Substitutions in a minibinder against ribosomal protein bL12

Target, large ribosomal subunit protein bL12 of Shewanella halifaxensis: MSITKDQILEALAAMSVMEVVELIEAMEEKFGVSAAAAVVSGGGEAAAAEEKTEFDVILTSHGANKVAVIKALRGATGLGLKEAKTMAESSPIAVKEAISKEEADALKADLEAAGAEVEIK

Starting binder, 69 residues: PSREEILEAAAEFILKAMRFEMERERLQRIIASGRDGSEEGRRQAREVLRAKNEAERAPRRARRLLAAQ

Computed backbone of the complex, before any changes:
């Protein structure tokens, strides 16, 4: 039986904010997802109404060195080998979305160093 | 930031993280059956990444709200 949003909200309402933060951290680790790098430290809301501050990194092609690209994808996503292989073979595919410019540039550099073709949008 | 906004962002994250896990398990079953090179496998790989990225967006909002207090 699946859990609904309302059931989750009821459980969270019984928790303190600190307990909710700890739950979020535990789920990030359990499922291999991370939001910490996407929070712009110190900057905050300067560009909320202006230019795009979040970027998407698109793997457009794995290039000639698919094995190196698969290794880079495993590092970037935290997924398993066969999952990363399938993803490299599924290009064009969005590897990361809504990350900072610095993170996008670093990921692009890593993938290009492995031989991939990458676009930042 | 209100407590309700933080709790709503947390609920959104939990739902999206669970959806990501289900999509990942589906891809793993496709891989185990040897169909990962098929169109079904490629479509599922895209869905896994889409779901992962959506799950990662939700806690960014909650953490940004917490950092703003």
């Amino acid at each position: 039986m699946s859990i609904t949003k309302d059931q989750i909200l009821e459980a969270l309402a019984a928790m303190s904010v600190m307990e909710v933060v700890e739950l979020i951290e535990a789920m990030e680790e359990k499922f291999g997802v991370s939001a910490a790098a996407a929070v712009v430290s110190g900057g905050g809301e300067a560009a909320a109404a202006e230019e795009k501050t979040e970027f998407d990194v698109i793997l457009t092609s794995h290039g000639a060195n698919k094995v190196a690209v698969i290794k880079a994808l495993r590092g970037a996503t935290g997924l398993g080998l066969k999952e990363a292989k399938t993803m490299a073979e599924s290009s064009p595919i969005a590897v990361k979305e809504a990350i900072s410019k610095e993170e996008a540039d670093a990921l692009k550099a890593d993938l290009e160093a492995a031989g991939a073709e990458v676009e930042i949008k | 930031p209100s407590r309700e906004e933080i709790l709503e962002a947390a609920a959104e994250f939990i739902l999206k993280a669970m959806r990501f896990e289900m999509e990942r398990e589906r891809l793993q079953r496709i891989i185990a059956s040897g169909r990962d090179g098929s169109e079904e496998g490629r479509r599922q790989a895209r869905e896994v990444l889409r779901a992962k990225n959506e799950a990662e967006r939700a806690p960014r909002r909650a953490r940004r709200l917490l950092a703003a207090q």

The site has two parts. Binder helix 1 begins along a largely nonpolar surface formed by target I8, L9, L12, I24, M27 and F31, then reaches target L79 and E83 in the C-terminal region. Helix 2 runs back across target M87, I93 and K96 and over the loop containing target V33, S34 and A35.

All structures and outcomes here are computed predictions, untested by experiment. Each trial modifies the parent, meaning the best design so far, and is compared with it. Substituted positions always belong to the binder.

Trial 1. The substitutions are L to F at position 7 and E to L at position 21. Predicted affinity for the target is maintained. Binder F7 keeps the leucine's contacts with target L12 and A13 and extends to target M15, V17 and V20, while binder L21 rests against target F31 as the glutamate does. Elsewhere, binder E8 loses its salt bridge to target K5, which may offset the broader nonpolar contact. The starting design remains the parent.

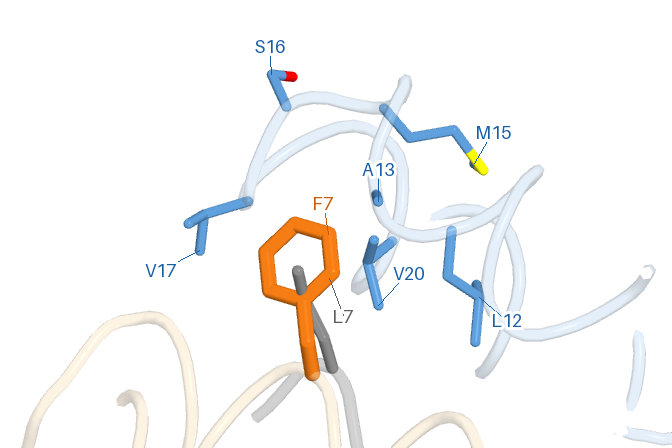
L to F at position 7 near target L12, A13, M15, V17 and V20, with the old side chain in gray, the new one in orange and target residues in blue. Each close-up shows one of several predicted models, with close polar atoms joined by dashes; the description keeps to bonds found in a majority of the models.

Trial 2. Carrying K to H at position 52 and E to W at position 56, the design is predicted to bind far more weakly than the parent. In the parent, binder K52 hydrogen-bonds to the backbone of target G32 and T77, and binder E56 bonds to the backbone of target S34 and pairs with target K96. The variant cannot be placed reliably, so its contacts are unknown. Rigid rings may fit this polar junction poorly. Neither substitution is kept.

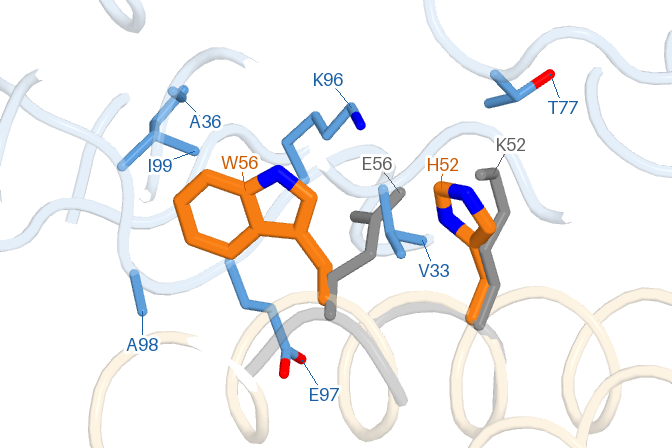
K to H at position 52 and E to W at position 56, with target V33, T77 and K96.

Trial 3. The expected effect of F to Y at position 13 with A to M at position 17 is neutral for binding. Binder Y13 stays against target I24 and adds a hydrogen bond to target E28, but gives up the phenylalanine's contacts with target M27 and V33. Binder M17 retains the alanine's contact with target F31 and also reaches target V33. Gains and losses appear to balance, and the parent stands.

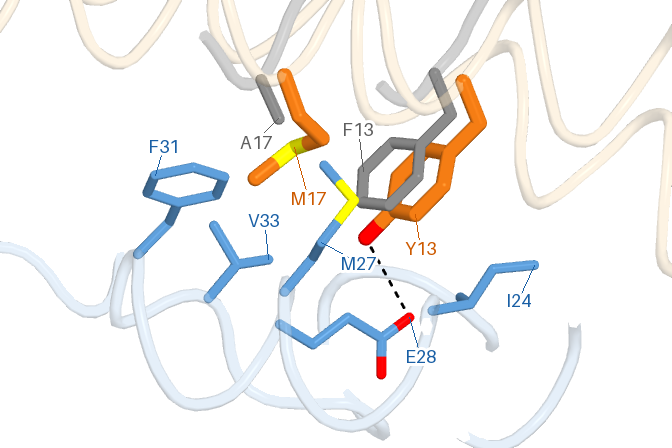
F to Y at position 13 and A to M at position 17, with target I24, M27, E28, F31 and V33.

Trial 4. The binder is changed by A to H at position 45 and L to F at position 66. What follows is a large predicted impairment of binding. In the parent, binder A45 lies against target T86 and M87, and binder L66 against target V21. The variant has no dependable position on the target. Histidine may crowd a close approach between helices, although the larger residue at position 66 could also be responsible. Both are discarded.

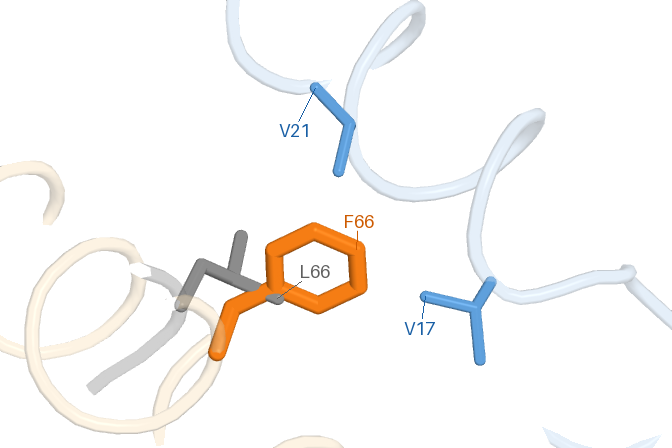
L to F at position 66 near target V17 and V21, with the old binder superimposed on the new pose.

Trial 5. If the binder undergoes M to L at position 18 and E to Q at position 56, its complex is expected to form about as readily. Binder L18 only grazes target I3, where the methionine has no consistent contact. Binder Q56 keeps the contact with target V33 and the backbone hydrogen bond to target S34, but loses the salt bridge to target K96. That charge pair thus seems dispensable in this setting. The parent is unchanged.

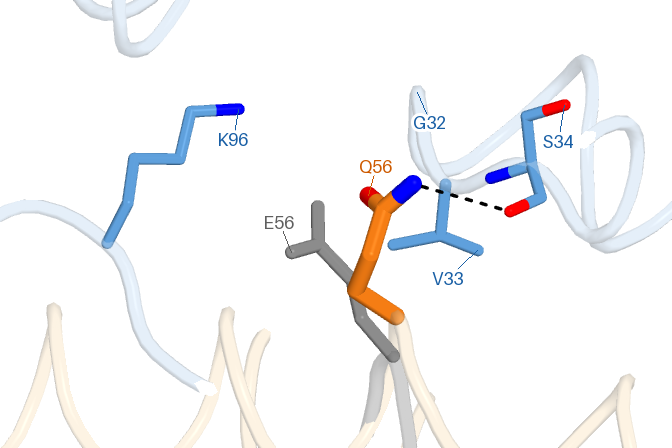
E to Q at position 56, with target G32, V33, S34 and K96.

Trial 6. The substitutions are R to H at position 42 and P to L at position 59. Predicted affinity is greatly improved. Binder H42 touches target E89 in addition to the arginine's partner, target S90. Where the proline meets only target A35, binder L59 spreads across target E28, V33, S34 and A35. Leucine plausibly covers this loop better, and it restores a backbone amide hydrogen to helix 2, but the two contributions are not separated. Both are carried forward in the new parent.

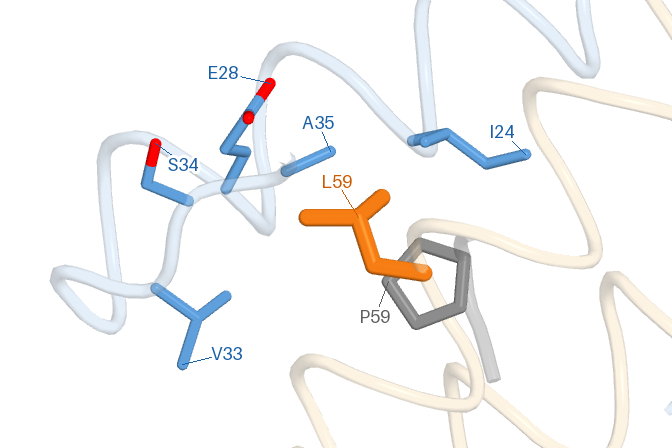
P to L at position 59, with target E28, V33, S34 and A35.

Trial 7. Carrying E to R at position 4 and S to T at position 38, the design is predicted to bind slightly more strongly than the parent. Neither position engages the target consistently before or after, so contacts do not explain the gain. This variant becomes the parent.

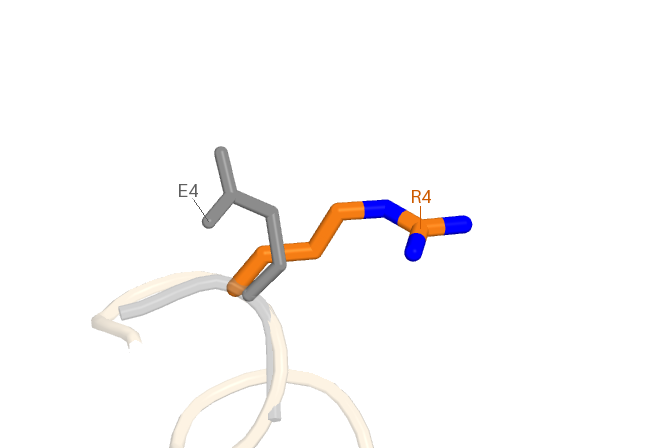
E to R at position 4, with no target residue near enough to be drawn.

Trial 8. The computed effect of E to S at position 21 with E to L at position 47 is slightly favorable for binding. Binder S21 lies against target F31, as the glutamate does, and position 47 remains without a regular partner. A small uncharged residue may suit the ring's surroundings, given that the pair containing leucine here is neutral in trial 1, but the contacts show no clear cause. Both substitutions enter the parent.

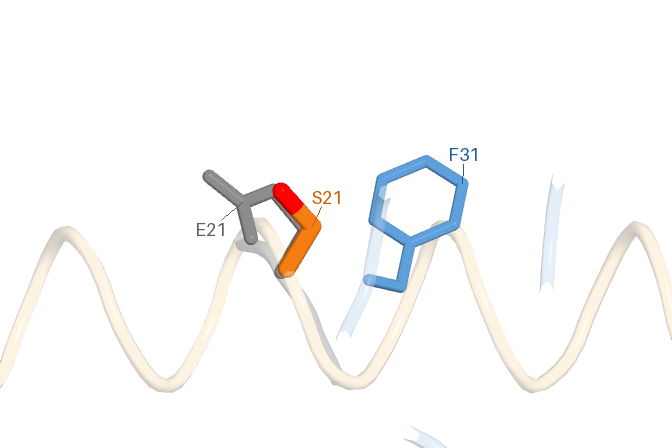
E to S at position 21, with target F31.

Trial 9. The binder is changed by V to Y at position 48 and E to D at position 56. A large impairment of modelled binding follows. Binder D56 preserves the glutamate's contacts with target V33, S34 and K96. Binder Y48 trades the valine's partner, target M87, for target L79, while binder R24 loses both target L79 and its salt bridge to target E83. The bulky ring may be displacing the arginine, though its effect is not isolated. The parent is retained.

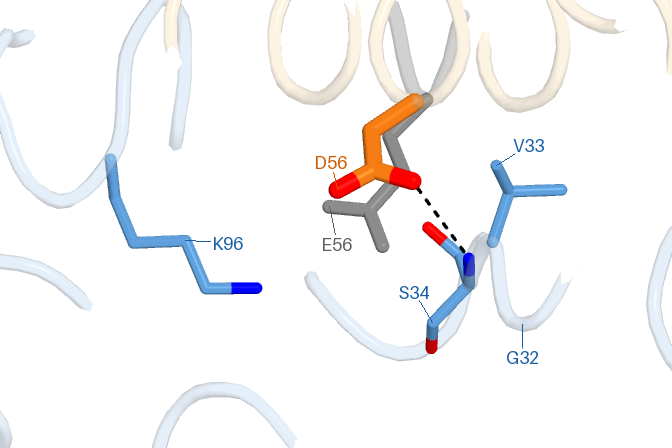
E to D at position 56, with target G32, V33, S34 and K96.

Trial 10. If the binder undergoes A to P at position 17 and H to R at position 42, its complex is expected to form far less readily. Binder R42 touches target S90, as the histidine does. Binder P17 keeps target F31 and adds target M27, but contacts shift along helix 1: binder R3 loses its hydrogen bond to target M15, and binder A11 leaves target I8. Distortion of the helix by proline is a plausible cause. Neither substitution is adopted.

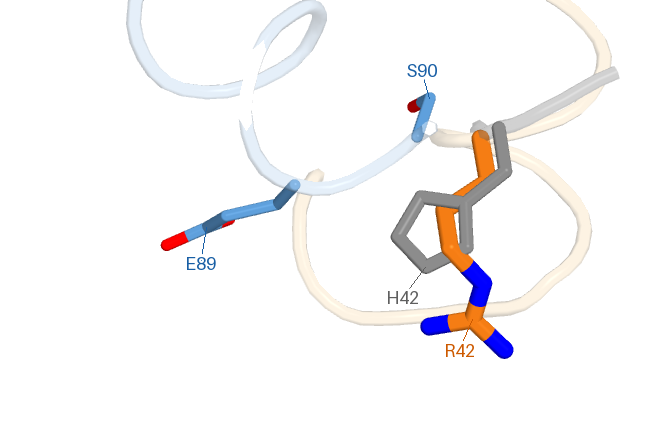
H to R at position 42, with target E89 and S90.

Trial 11. The substitutions are L to N at position 15 and R to H at position 50. Predicted affinity is essentially maintained. Binder N15 keeps the leucine's contact with target I8 and hydrogen-bonds to the backbone of target I3. Binder H50 hydrogen-bonds to target E97, which the arginine only brushes. The new bonds may do little more than replace bonds to water, and binder E56 loses its bond to target S34. The parent stands.

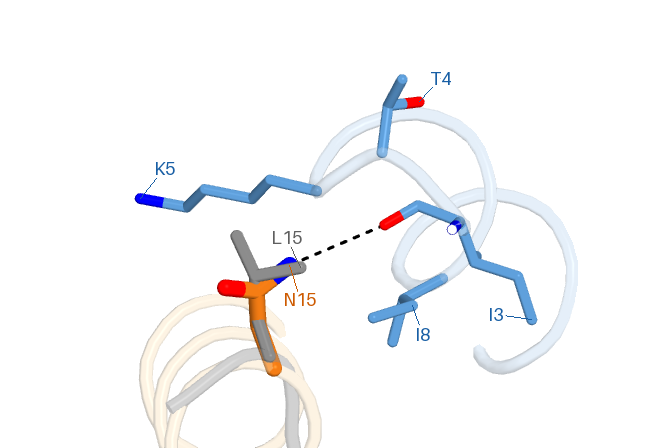
L to N at position 15, with target I3, T4, K5 and I8.

Trial 12. Carrying M to E at position 22 and R to Y at position 63, the design is predicted to bind much like the parent. Binder E22 turns a marginal contact with target M1 into packing and a backbone hydrogen bond. Binder Y63 replaces the salt bridge to target E28 with a hydrogen bond, keeps target A35 and adds target I24. The exchange appears roughly even and is not carried forward.

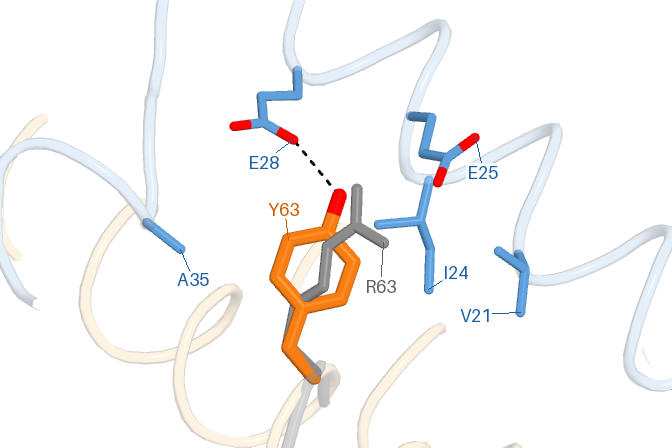
R to Y at position 63, with target I24, E25, E28 and A35.

Trial 13. The expected effect of A to W at position 11 with L to A at position 59 is unfavorable for binding. Binder W11 adds target K5 and L12 to the alanine's partners, target I8 and L9, but binder L7, E8 and I14 lose contacts nearby. Binder A59 retains only target A35, giving up target E28, V33 and S34. Reduced coverage of that loop would agree with trial 6, although crowding by tryptophan may also contribute. The parent is kept.

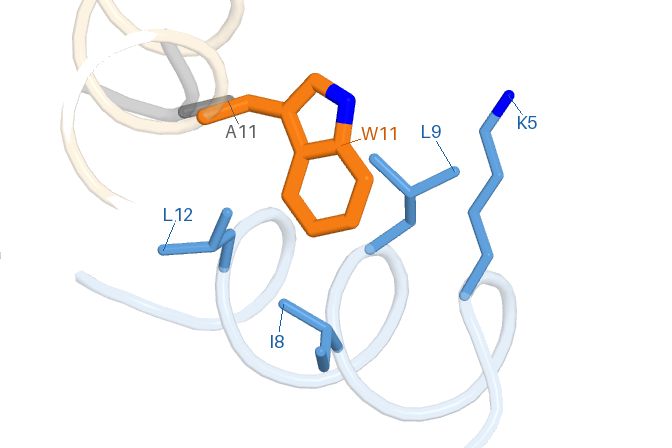
A to W at position 11, with target K5, I8, L9 and L12.

Trial 14. The binder is changed by R to K at position 24 and L to I at position 49. Predicted binding is greatly impaired. Binder R24 lies against target L79 and forms a salt bridge with target E83, whereas binder K24 merely skims target F31 and L79. Binder I49 keeps target M87 but trades target I93 for V95. Lysine may lack the reach and flat, branched tip needed here, and beta-branched isoleucine may fit less well. Both are rejected.

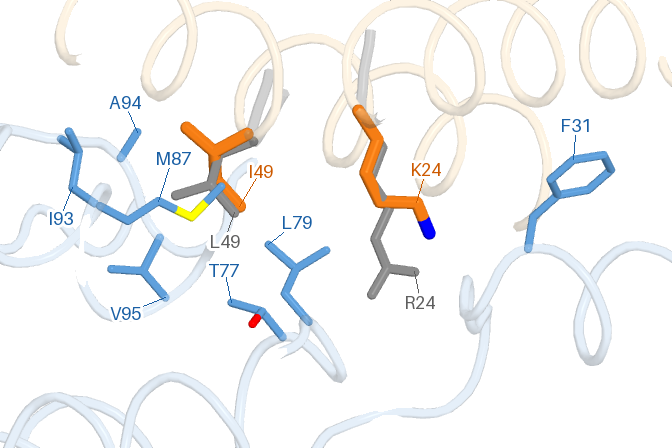
R to K at position 24 and L to I at position 49, with target F31, L79, M87, I93 and V95.

Trial 15. If the binder undergoes R to Y at position 3 and G to T at position 41, its complex is expected to form about as readily. Binder Y3 preserves the backbone hydrogen bond to target M15 and adds contact with target V17. Binder T41 settles against target T86, which the glycine scarcely reaches. Binder I31 and A45 lose contact with target E83 and M87, respectively, perhaps cancelling these additions. The parent is unchanged.

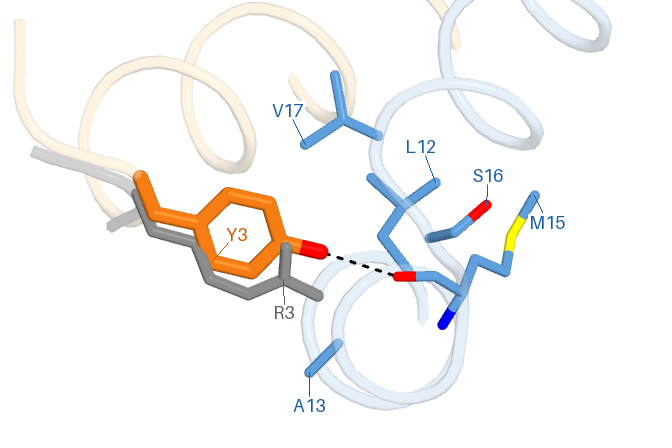
R to Y at position 3, with target A13, M15, S16 and V17.

Trial 16. The substitutions are K to Y at position 52 and R to F at position 57. Predicted affinity is greatly worsened. Binder Y52 keeps the backbone hydrogen bond to target T77 and removes a like charge near target K96, but leaves target L79. It also takes up target V33 and S34, which binder E56 loses, suggesting competition for the loop. Binder F57 stays on target A98 but forfeits the arginine's salt bridge to target E54. Neither is kept.

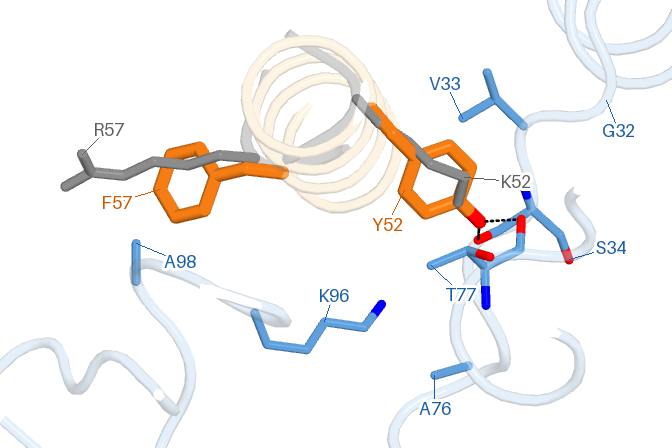
K to Y at position 52 and R to F at position 57, with target V33, S34, T77, K96 and A98.

Trial 17. Carrying M to L at position 18 and K to Y at position 52, the design is predicted to bind far more weakly than the parent. Binder L18 meets target M1, M27 and F31 in place of target I3. Binder Y52 again bonds to target T77 and leaves target L79, and binder E56 again loses target V33 and S34. Since leucine at position 18 is tolerated in trial 5, albeit in another background, tyrosine is the likelier cause. The parent is retained.

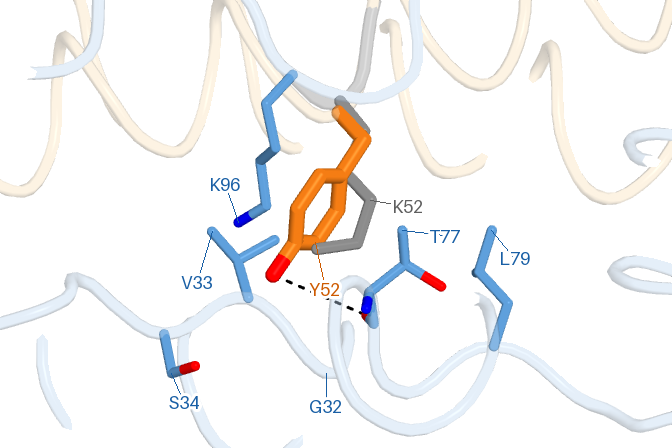
K to Y at position 52, with target V33, S34, T77, L79 and K96.

The best design overall is that of trial 8: PSRREILEAAAEFILKAMRFSMERERLQRIIASGRDGTEEGHRQARLVLRAKNEAERALRRARRLLAAQ

It differs from the start by E to R at position 4, E to S at position 21, S to T at position 38, R to H at position 42, E to L at position 47 and P to L at position 59. Its predicted binding is far better than that of the starting design, and its interface is modelled with confidence.

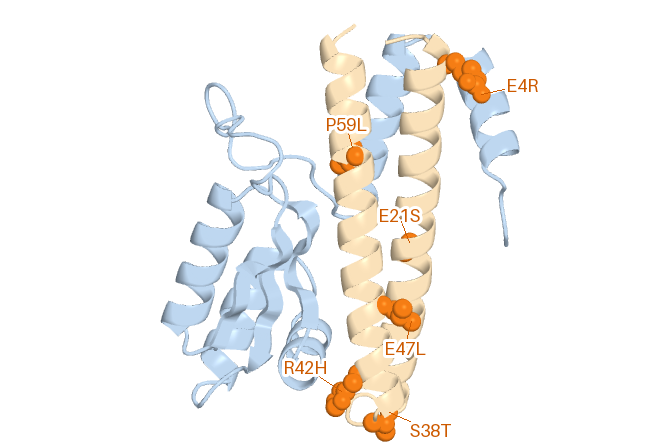
The whole final complex, with the target in pale blue, the binder in pale orange and side chains that differ from the start as orange spheres.

On helix 1, the predictions favor a nonpolar face, with binder L7, A11, F13, I14, A17 and F20 covering the target's N-terminal helices and adjoining loop, followed by an arginine at position 24 that reaches target E83. On helix 2, they favor compact aliphatic residues, binder A45, V48 and L49, around target M87, and a leucine at position 59 across target V33 to A35, whose gain is seen together with histidine at position 42. Between these patches they favor flexible polar side chains that bond to the target backbone: lysine at position 52, and glutamate or glutamine at position 56.

Because the substitutions come in pairs, the liabilities are inferred. The predictions disfavor rings at position 52 most consistently, and also point against bulky residues at positions 11, 45, 48 and 56, proline within the contacting helices, and shorter side chains at positions 24 and 59. Extra contacts at positions 3, 7, 22 and 41 bring no evident gain, so preserving the central packing and backbone hydrogen bonds appears to matter more than enlarging the rim of the interface.